# Reshaping a minibinder against an Acinetobacter DUF6968 protein

Our target is a DUF6968 family protein from Acinetobacter, or possibly one domain of it: MENYVATREYELNTDKKITVYLGKPYLFKGDYRCDLEIVGFEEKIESYAMGIDSIQAIFLALTKIGTLLYTSEDYKNGKLTLYESSNLDIPYPSSIADLVKK

We start from this 75-residue minibinder: MKMKKYYVLATPLDEKGRPEPPAVVVSVEVEPKDEDEDAKYERISEAGRAKALEEYGRDNVFVQGAWEDGRPRLR

A model of the two together, with the target as the first chain:
Amino acid sequence: MENYVATREYELNTDKKITVYLGKPYLFKGDYRCDLEIVGFEEKIESYAMGIDSIQAIFLALTKIGTLLYTSEDYKNGKLTLYESSNLDIPYPSSIADLVKK
Amino acid sequence: MKMKKYYVLATPLDEKGRPEPPAVVVSVEVEPKDEDEDAKYERISEAGRAKALEEYGRDNVFVQGAWEDGRPRLR
Repeated sequence: MENYVATREYELNTDKKITVYLGKPYLFKGDYRCDLEIVGFEEKIESYAMGIDSIQAIFLALTKIGTLLYTSEDYKNGKLTLYESSNLDIPYPSSIADLVKK
Repeated sequence: MKMKKYYVLATPLDEKGRPEPPAVVVSVEVEPKDEDEDAKYERISEAGRAKALEEYGRDNVFVQGAWEDGRPRLR
């Protein structure tokens, strides 16, 4: 992603990385859009979230990233970490809290 | 008949159609069909709305996305 405002690298299988990118929110069709990108899985993920303002769009984009990571097979198998922790330090909806390892 | 599990991330809308956090995730199990990706996304999204009504009392939601359990792809 060009012109991203935030990025983070996660560890995958000790020797690979998953990189997330967060774009600058912008007005799109009357609501704010925040683009997101996740690189390092088999296929690159390019997506976005929509919010009523730029803060909400950012928060929902981060939540979407978090949900995608925590529901991945690599996370379930203990292969996806942040600084060797299963705590990925990113928002997720409470409805998937049972997937988050302690 | 083998069902597939999907997650649907949705934001409830207020009476004026504006997003009203917090967002919710529901899981749905759907039967695979021979269909194009747009039709598949719409069918999964509608299953997600039905599940959101069941679990959260809200089916007036904006679907932020849907993806298969374990596979972080599908927009």

The site on the target combines a strand running from Ile45 to Gly51, a helical face from Gln56 to Thr71, and a loop carrying Pro93, Ser95 and Ile96. The binder meets it with three strands and several loops. All the structures and binding effects we discuss come from a prediction model, not from laboratory measurement. Every edit is to the binder, and each variant is made from the running best and compared with it.

## The binder's tail and first strand

We begin with G70N, in the binder's C-terminal loop, or tail. Gly70 makes backbone hydrogen bonds with the target's Thr71 and Glu73. With G70N, predicted affinity stays about where it was, so we keep glycine. Asparagine holds on to the target's Glu73, packs against it and adds a hydrogen bond to Lys76, but loses the Thr71 bond. Gain and loss may simply cancel.

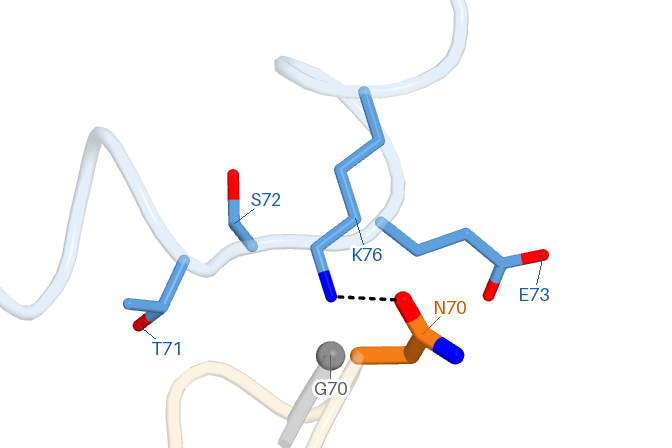
G70N, with the old side chain gray, the new one orange, and the target's Thr71, Ser72, Glu73 and Lys76 blue. Only one of the repeated predictions is pictured each time, with dashes for its possible hydrogen bonds; the text goes by what most predictions agree on, which may be fewer bonds.

Further along the tail is L74G, at a leucine with no steady target contact. When introduced into this binder, L74G improves predicted binding, and it becomes the running best. Gly74 grazes the target's Ile45, Glu46 and Ser47, while the binder's Arg75 gains a hydrogen bond through its backbone to the target's Lys64. Shedding an idle side chain probably lets the tail settle closer.

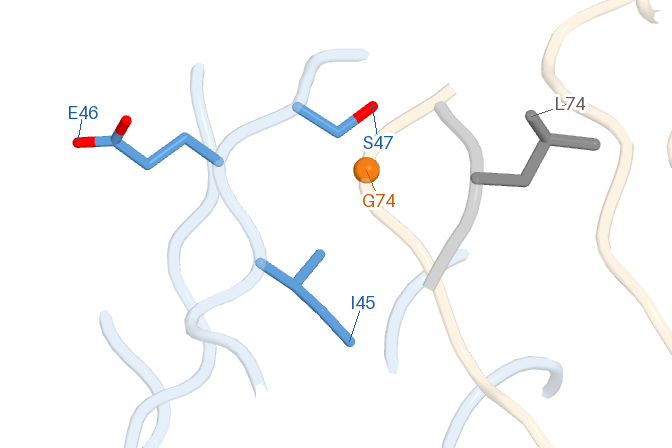
L74G near the target's Ile45, Glu46 and Ser47, with the old binder laid onto the new pose.

Now take Y7F+L9F+G70D. In the first strand, Tyr7 rests on the target's Thr71 and Leu99, and Leu9 on its Lys64; Gly70 makes the backbone bonds we just met. This variant is predicted to associate less readily than the running best, and we leave it behind. The model cannot place it reliably. A missing hydroxyl, a bulkier ring or an acid near the target's Glu73 could each be responsible.

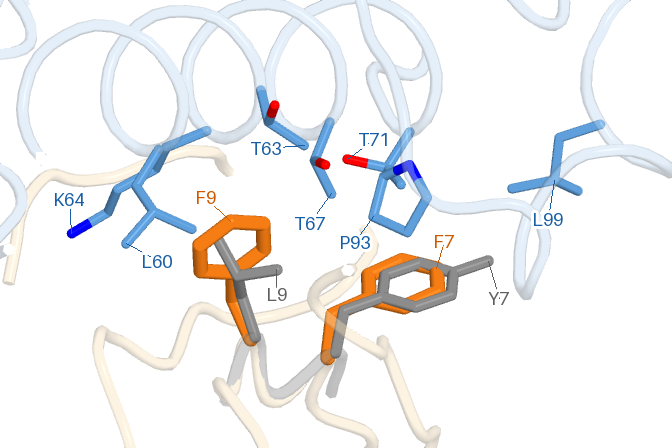
L9F and Y7F, with target residues including Lys64, Thr67, Thr71 and Leu99.

## Around the target's Gln56 and Leu60

P19E+E20Q+P21L rewrites the loop between the binder's first two strands. Pro19 lies against the target's Ile52 and Gln56, Glu20 has no steady partner, and Pro21 just brushes Gln56. So here's the deal with this variant: it is predicted to bind better, and all three edits carry forward.

Leu21 now nestles against the target's Gln56, Phe59 and Leu60. Glu19 packs on the target's Gly51 and hydrogen-bonds through its backbone to Gln56, though it sits near the like-charged Asp31. Gln20 only skims Gln56. Leucine covering a hydrophobic patch is an attractive explanation, but we cannot divide the credit.

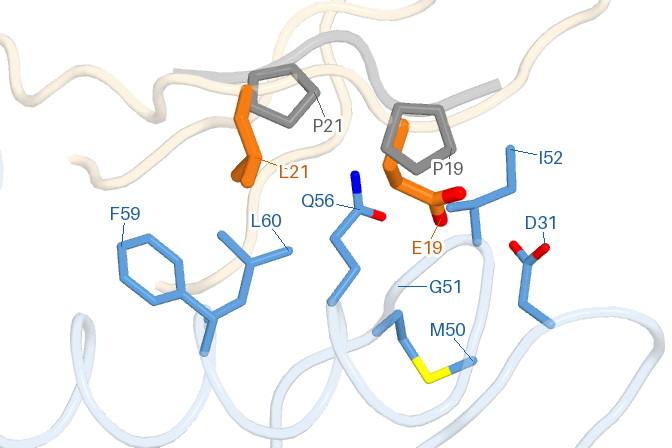
P19E and P21L, with target residues including Asp31, Gly51, Gln56, Phe59 and Leu60.

In T11Q+R18K+V24T, the first-strand Thr11 lightly touches the target's Leu60, the loop's Arg18 leans on its Ile52, and the second-strand Val24 grazes its Pro93 and Ser95. With these edits, predicted affinity falls sharply, and none is kept. Gln11 packs against the target's Leu60 and Thr24 hydrogen-bonds to Ser95, while Lys18 retains only a slight touch on Ile52. Those contacts do not readily explain so large a drop.

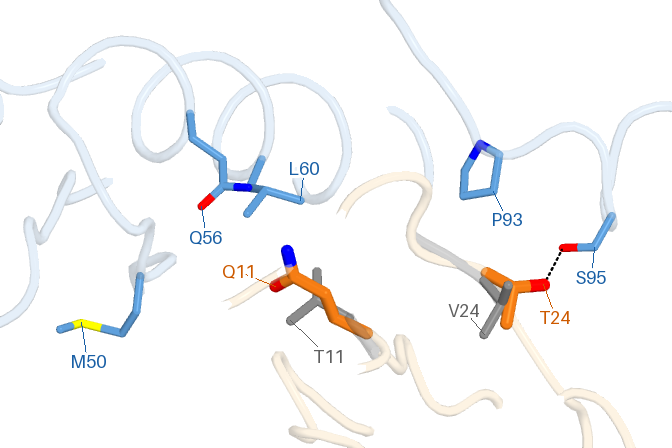
V24T and T11Q, with the target's Met50, Gln56, Leu60, Pro93 and Ser95.

## The third strand and the tail

Back in the tail, R73L replaces an arginine that forms a salt bridge with the target's Glu43. The edit impairs predicted binding, so it is set aside. Leucine still lies against Glu43, but that probably leaves a greasy bulk beside an acid, with no charge pairing to compensate.

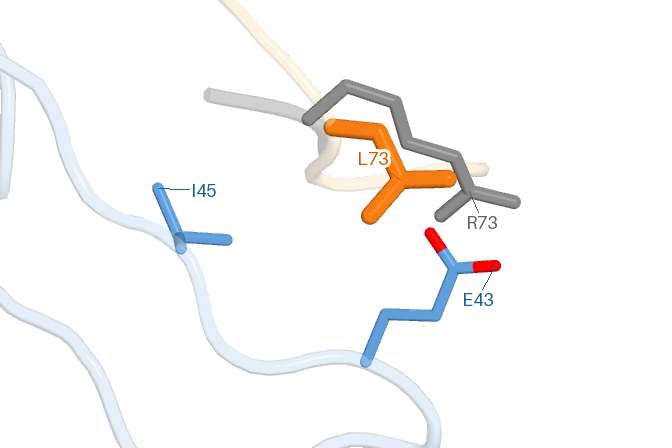
R73L beside the target's Glu43 and Ile45.

W67F takes us to the third strand, where Trp67 sits on the target's Thr67 and Leu68 and hydrogen-bonds to its Thr71. The variant is predicted to associate far less readily than the running best, and tryptophan stays.

Phenylalanine packs on the target's Lys64, Thr67 and Leu68, but has no ring NH to offer Thr71. The binder's Gln64 also loses its packing on the target's Ala49, and its Pro72 loses Ile45 and Ser72. The larger ring and its hydrogen bond seem to hold this whole stretch in position.

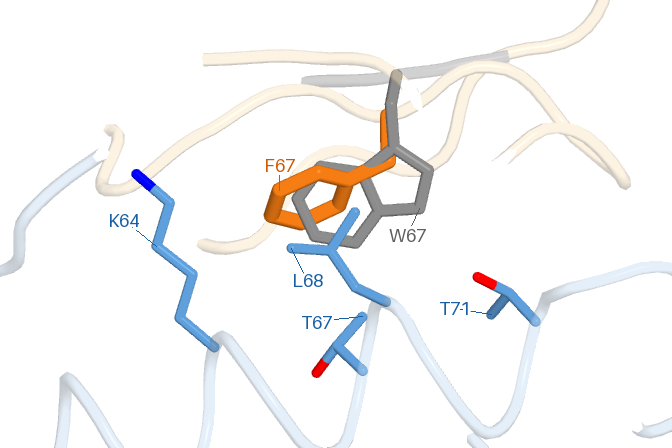
W67F against the target's Lys64, Thr67, Leu68 and Thr71.

Consider V24I+P32D+R73S. Val24 skims the target's Pro93 and Ser95, the loop residue Pro32 makes no steady contact, and Arg73 has its salt bridge to the target's Glu43. Here the model expects better binding, and this becomes our running best.

Ile24 and Asp32 engage the target no more than their predecessors. Ser73 gives up the salt bridge and just grazes the target's Ile45 and Leu68. Meanwhile, the binder's Gly74 gains a backbone-mediated hydrogen bond to the target's Ser47, and Arg75 loses its bond to Lys64. A small residue may help the tail lie along the target's strand, although serine's effect is not isolated.

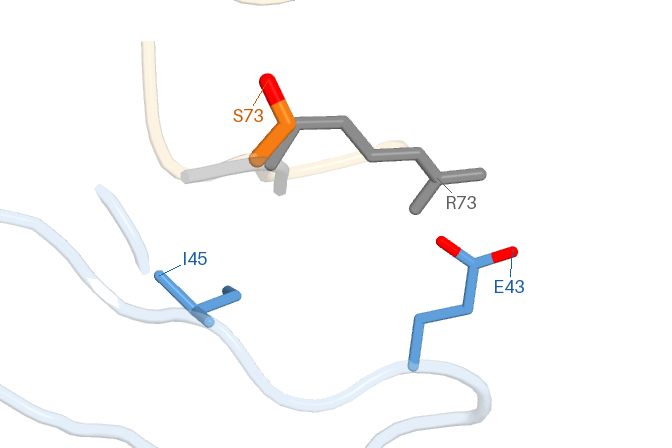
R73S beside the target's Glu43 and Ile45.

## Across the binder's sheet and loops

V25A trims a second-strand valine that packs on the target's Pro93 and Ile96 and hydrogen-bonds through its backbone to Ser95. With V25A, predicted affinity is essentially unchanged, and we retain valine. Alanine loses only the Ile96 contact, which suggests that this bit of packing contributes little.

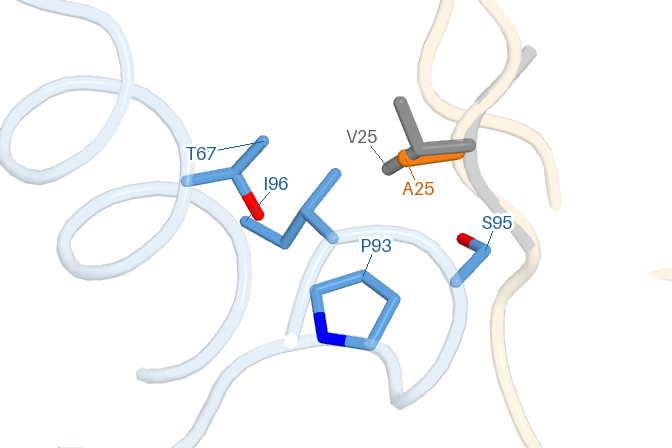
V25A with the target's Thr67, Pro93, Ser95 and Ile96.

E19Y+V25R+Y56Q changes that same valine along with two other residues. Glu19 sits on the target's Gly51 and Ile52, near Asp31, with its backbone bonded to Gln56; the binder's helical Tyr56 brushes the target's Ser95. Together, the edits severely impair predicted binding and are discarded. No trustworthy pose emerges. A long, charged arginine might fit poorly against the target's Pro93 and Ile96, but either other edit could be the cause.

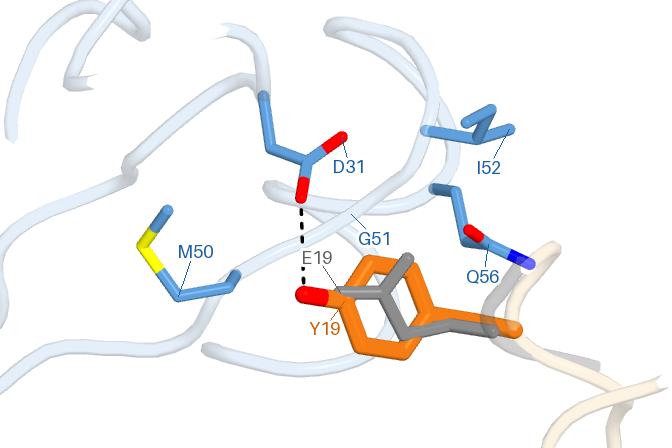
E19Y with the target's Asp31, Met50, Gly51, Ile52 and Gln56.

Next is Y7N+Q64I+G70R. Tyr7 covers the target's Thr71 and Leu99, and Gly70 bonds to the backbone of its Thr71 and Glu73. The binder's third-strand Gln64 packs on the target's Ala49, hydrogen-bonds to the backbone of Met50, and uses its own backbone to bond to Lys64.

This variant is predicted to associate much less readily, so the running best stands. Again the placement is uncertain. Asparagine lacks tyrosine's broad ring, isoleucine cannot make glutamine's side-chain hydrogen bond, and arginine may crowd the loop; we cannot tell which matters.

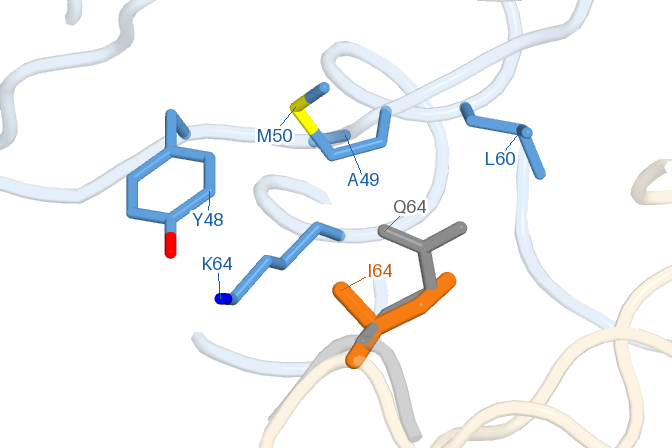
Q64I near the target's Ala49, Met50 and Lys64, with the variant laid onto the earlier design's pose.

We revisit W67F, now in a binder carrying Ser73. Trp67 still rests on the target's Thr67 and Leu68 and bonds to Thr71. So here's the deal: it is once more predicted to bind far worse, and is dropped. The ring packs as phenylalanine did before, without the Thr71 bond. The binder's Gln64 loses the target's Ala49 and its Gly74 loses Ser47, reinforcing the idea that tryptophan positions its neighbors.

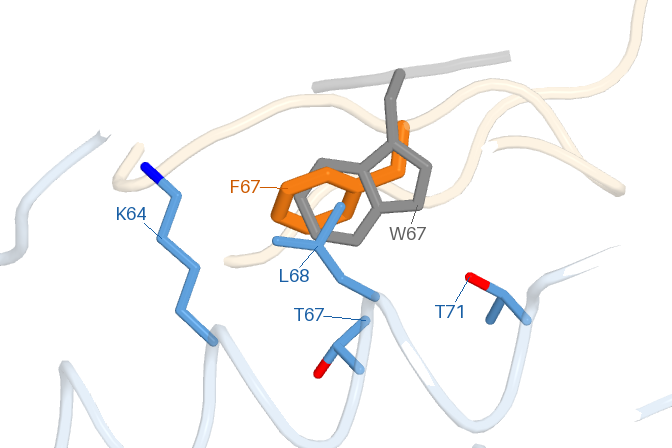
W67F in this background, with the target's Lys64, Thr67, Leu68 and Thr71.

## The tail and the end of the first strand

P72F replaces a tail proline tucked among the target's Phe41, Ile45, Leu68 and Ser72. With P72F, predicted affinity falls, and proline remains. Phenylalanine touches the same residues, but the binder's Gly70 loses its backbone bonds to the target's Thr71 and Glu73, and Gly74 loses Ser47. The binder's Arg75 regains the target's Lys64, apparently too little compensation. Proline's compact, rigid ring probably shapes the loop for those backbone bonds.

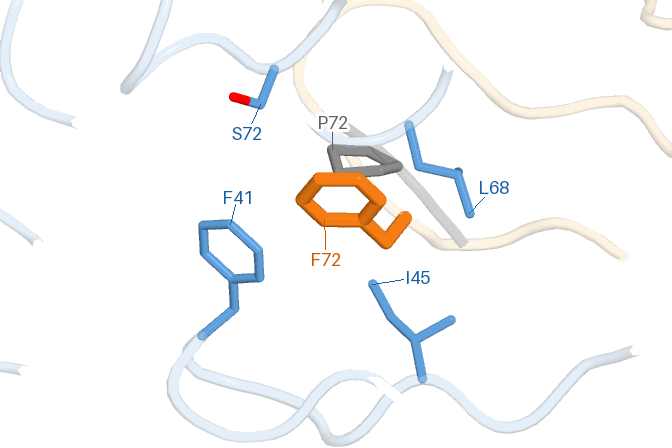
P72F among the target's Phe41, Ile45, Leu68 and Ser72.

One position along, S73W replaces the serine that grazes the target's Ile45 and Leu68. In this binder, the edit greatly impairs predicted binding and is not kept. For all its size, tryptophan only grazes those same residues. The binder's Pro72 comes off the target's Leu68 and Gly74 loses its bond to Ser47, suggesting that the bulk displaces the tail.

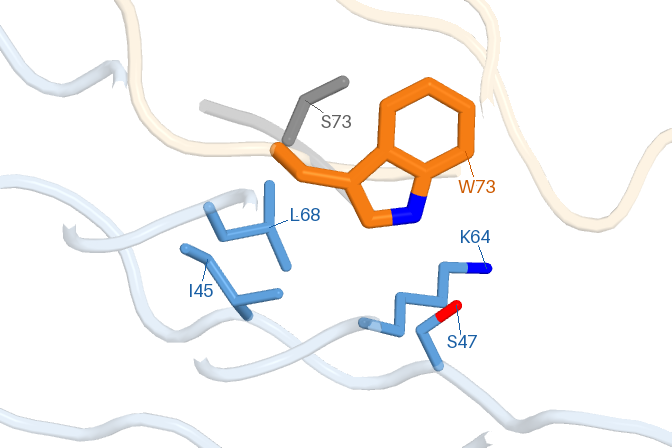
S73W with the target's Ile45, Ser47, Lys64 and Leu68.

S73H puts a different ring in place of that lightly engaged serine. The variant is predicted to associate less readily than the running best, so serine stays. Histidine hydrogen-bonds to the target's Glu43, and the binder's Arg75 again reaches the target's Lys64, but the bond from Gly74 to the target's Ser47 disappears. That bond is missing with arginine, tryptophan and histidine at position 73, so a small side chain may be what permits it.

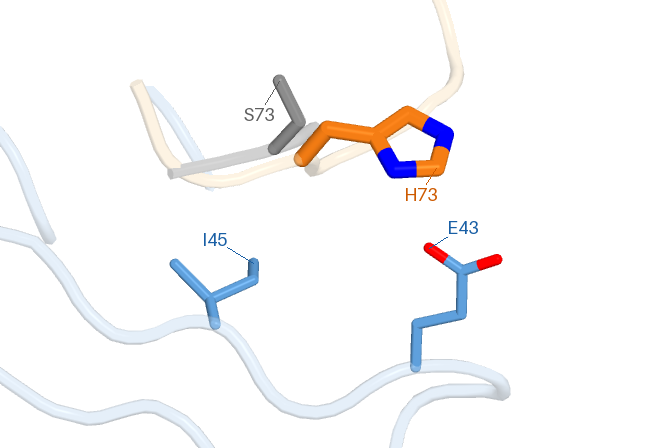
S73H beside the target's Glu43 and Ile45.

P12F changes a first-strand proline with no steady target contact. This one is predicted to bind better, and we carry it forward. Phe12 has no steady contact either. The binder's Glu19 no longer sits close to the target's Asp31 or packs on Gly51, and Pro72 leaves the target's Phe41. Eased charge repulsion or a more regular strand might help, but the contacts give no clear explanation.

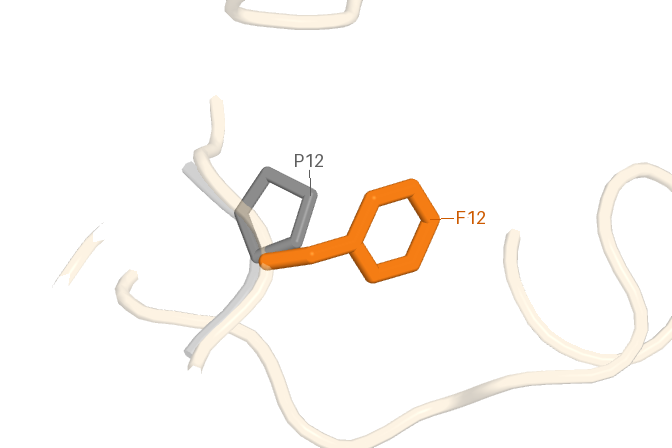
P12F, with no target residue close enough to be drawn.

## What this target wants

The best design overall carries P12F+P19E+E20Q+P21L+V24I+P32D+R73S+L74G. It has a confidently modelled interface and is predicted to bind far better than the starting design.

Here is its sequence: MKMKKYYVLATFLDEKGREQLPAIVVSVEVEDKDEDEDAKYERISEAGRAKALEEYGRDNVFVQGAWEDGRPSGR

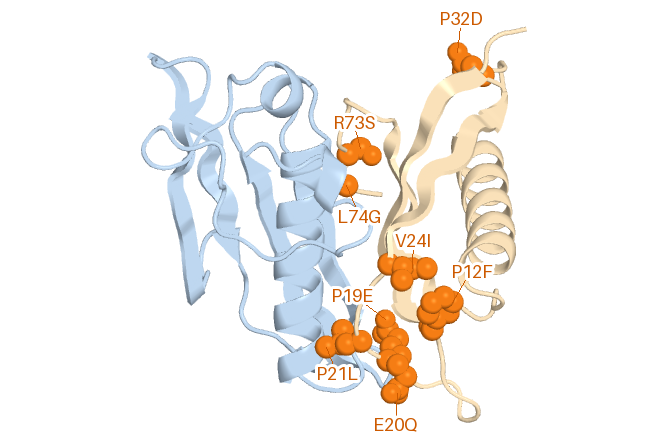
The whole final complex, with the target pale blue, the binder pale orange, and side chains that differ from the start as orange spheres.

The predictions favor nonpolar cover along the target's helical face. The clearest case is the binder's Trp67, whose large ring spans the target's Thr67 and Leu68 while hydrogen-bonding to Thr71. The design also places Leu21 on the target's Phe59 and Leu60, Tyr7 on Thr71 and Leu99, Leu9 on Lys64, Thr11 on Leu60 and Phe62 on Met50. The binder's Gln64 supplies a polar link to the target's Met50 backbone, and Asp69 pairs with the target's Lys76. None of these supporting residues is tested alone.

In the binder's tail, the predictions favor compact residues: proline at 72, serine at 73 and glycine at 74, which appear to let the backbone reach the target's Thr71, Glu73 and Ser47. There is some latitude for asparagine at 70 and alanine at 25. They disfavor shrinking Trp67 to phenylalanine, putting leucine or an aromatic ring at 73, and enlarging Pro72 to phenylalanine at the expense of the tail's backbone hydrogen bonds.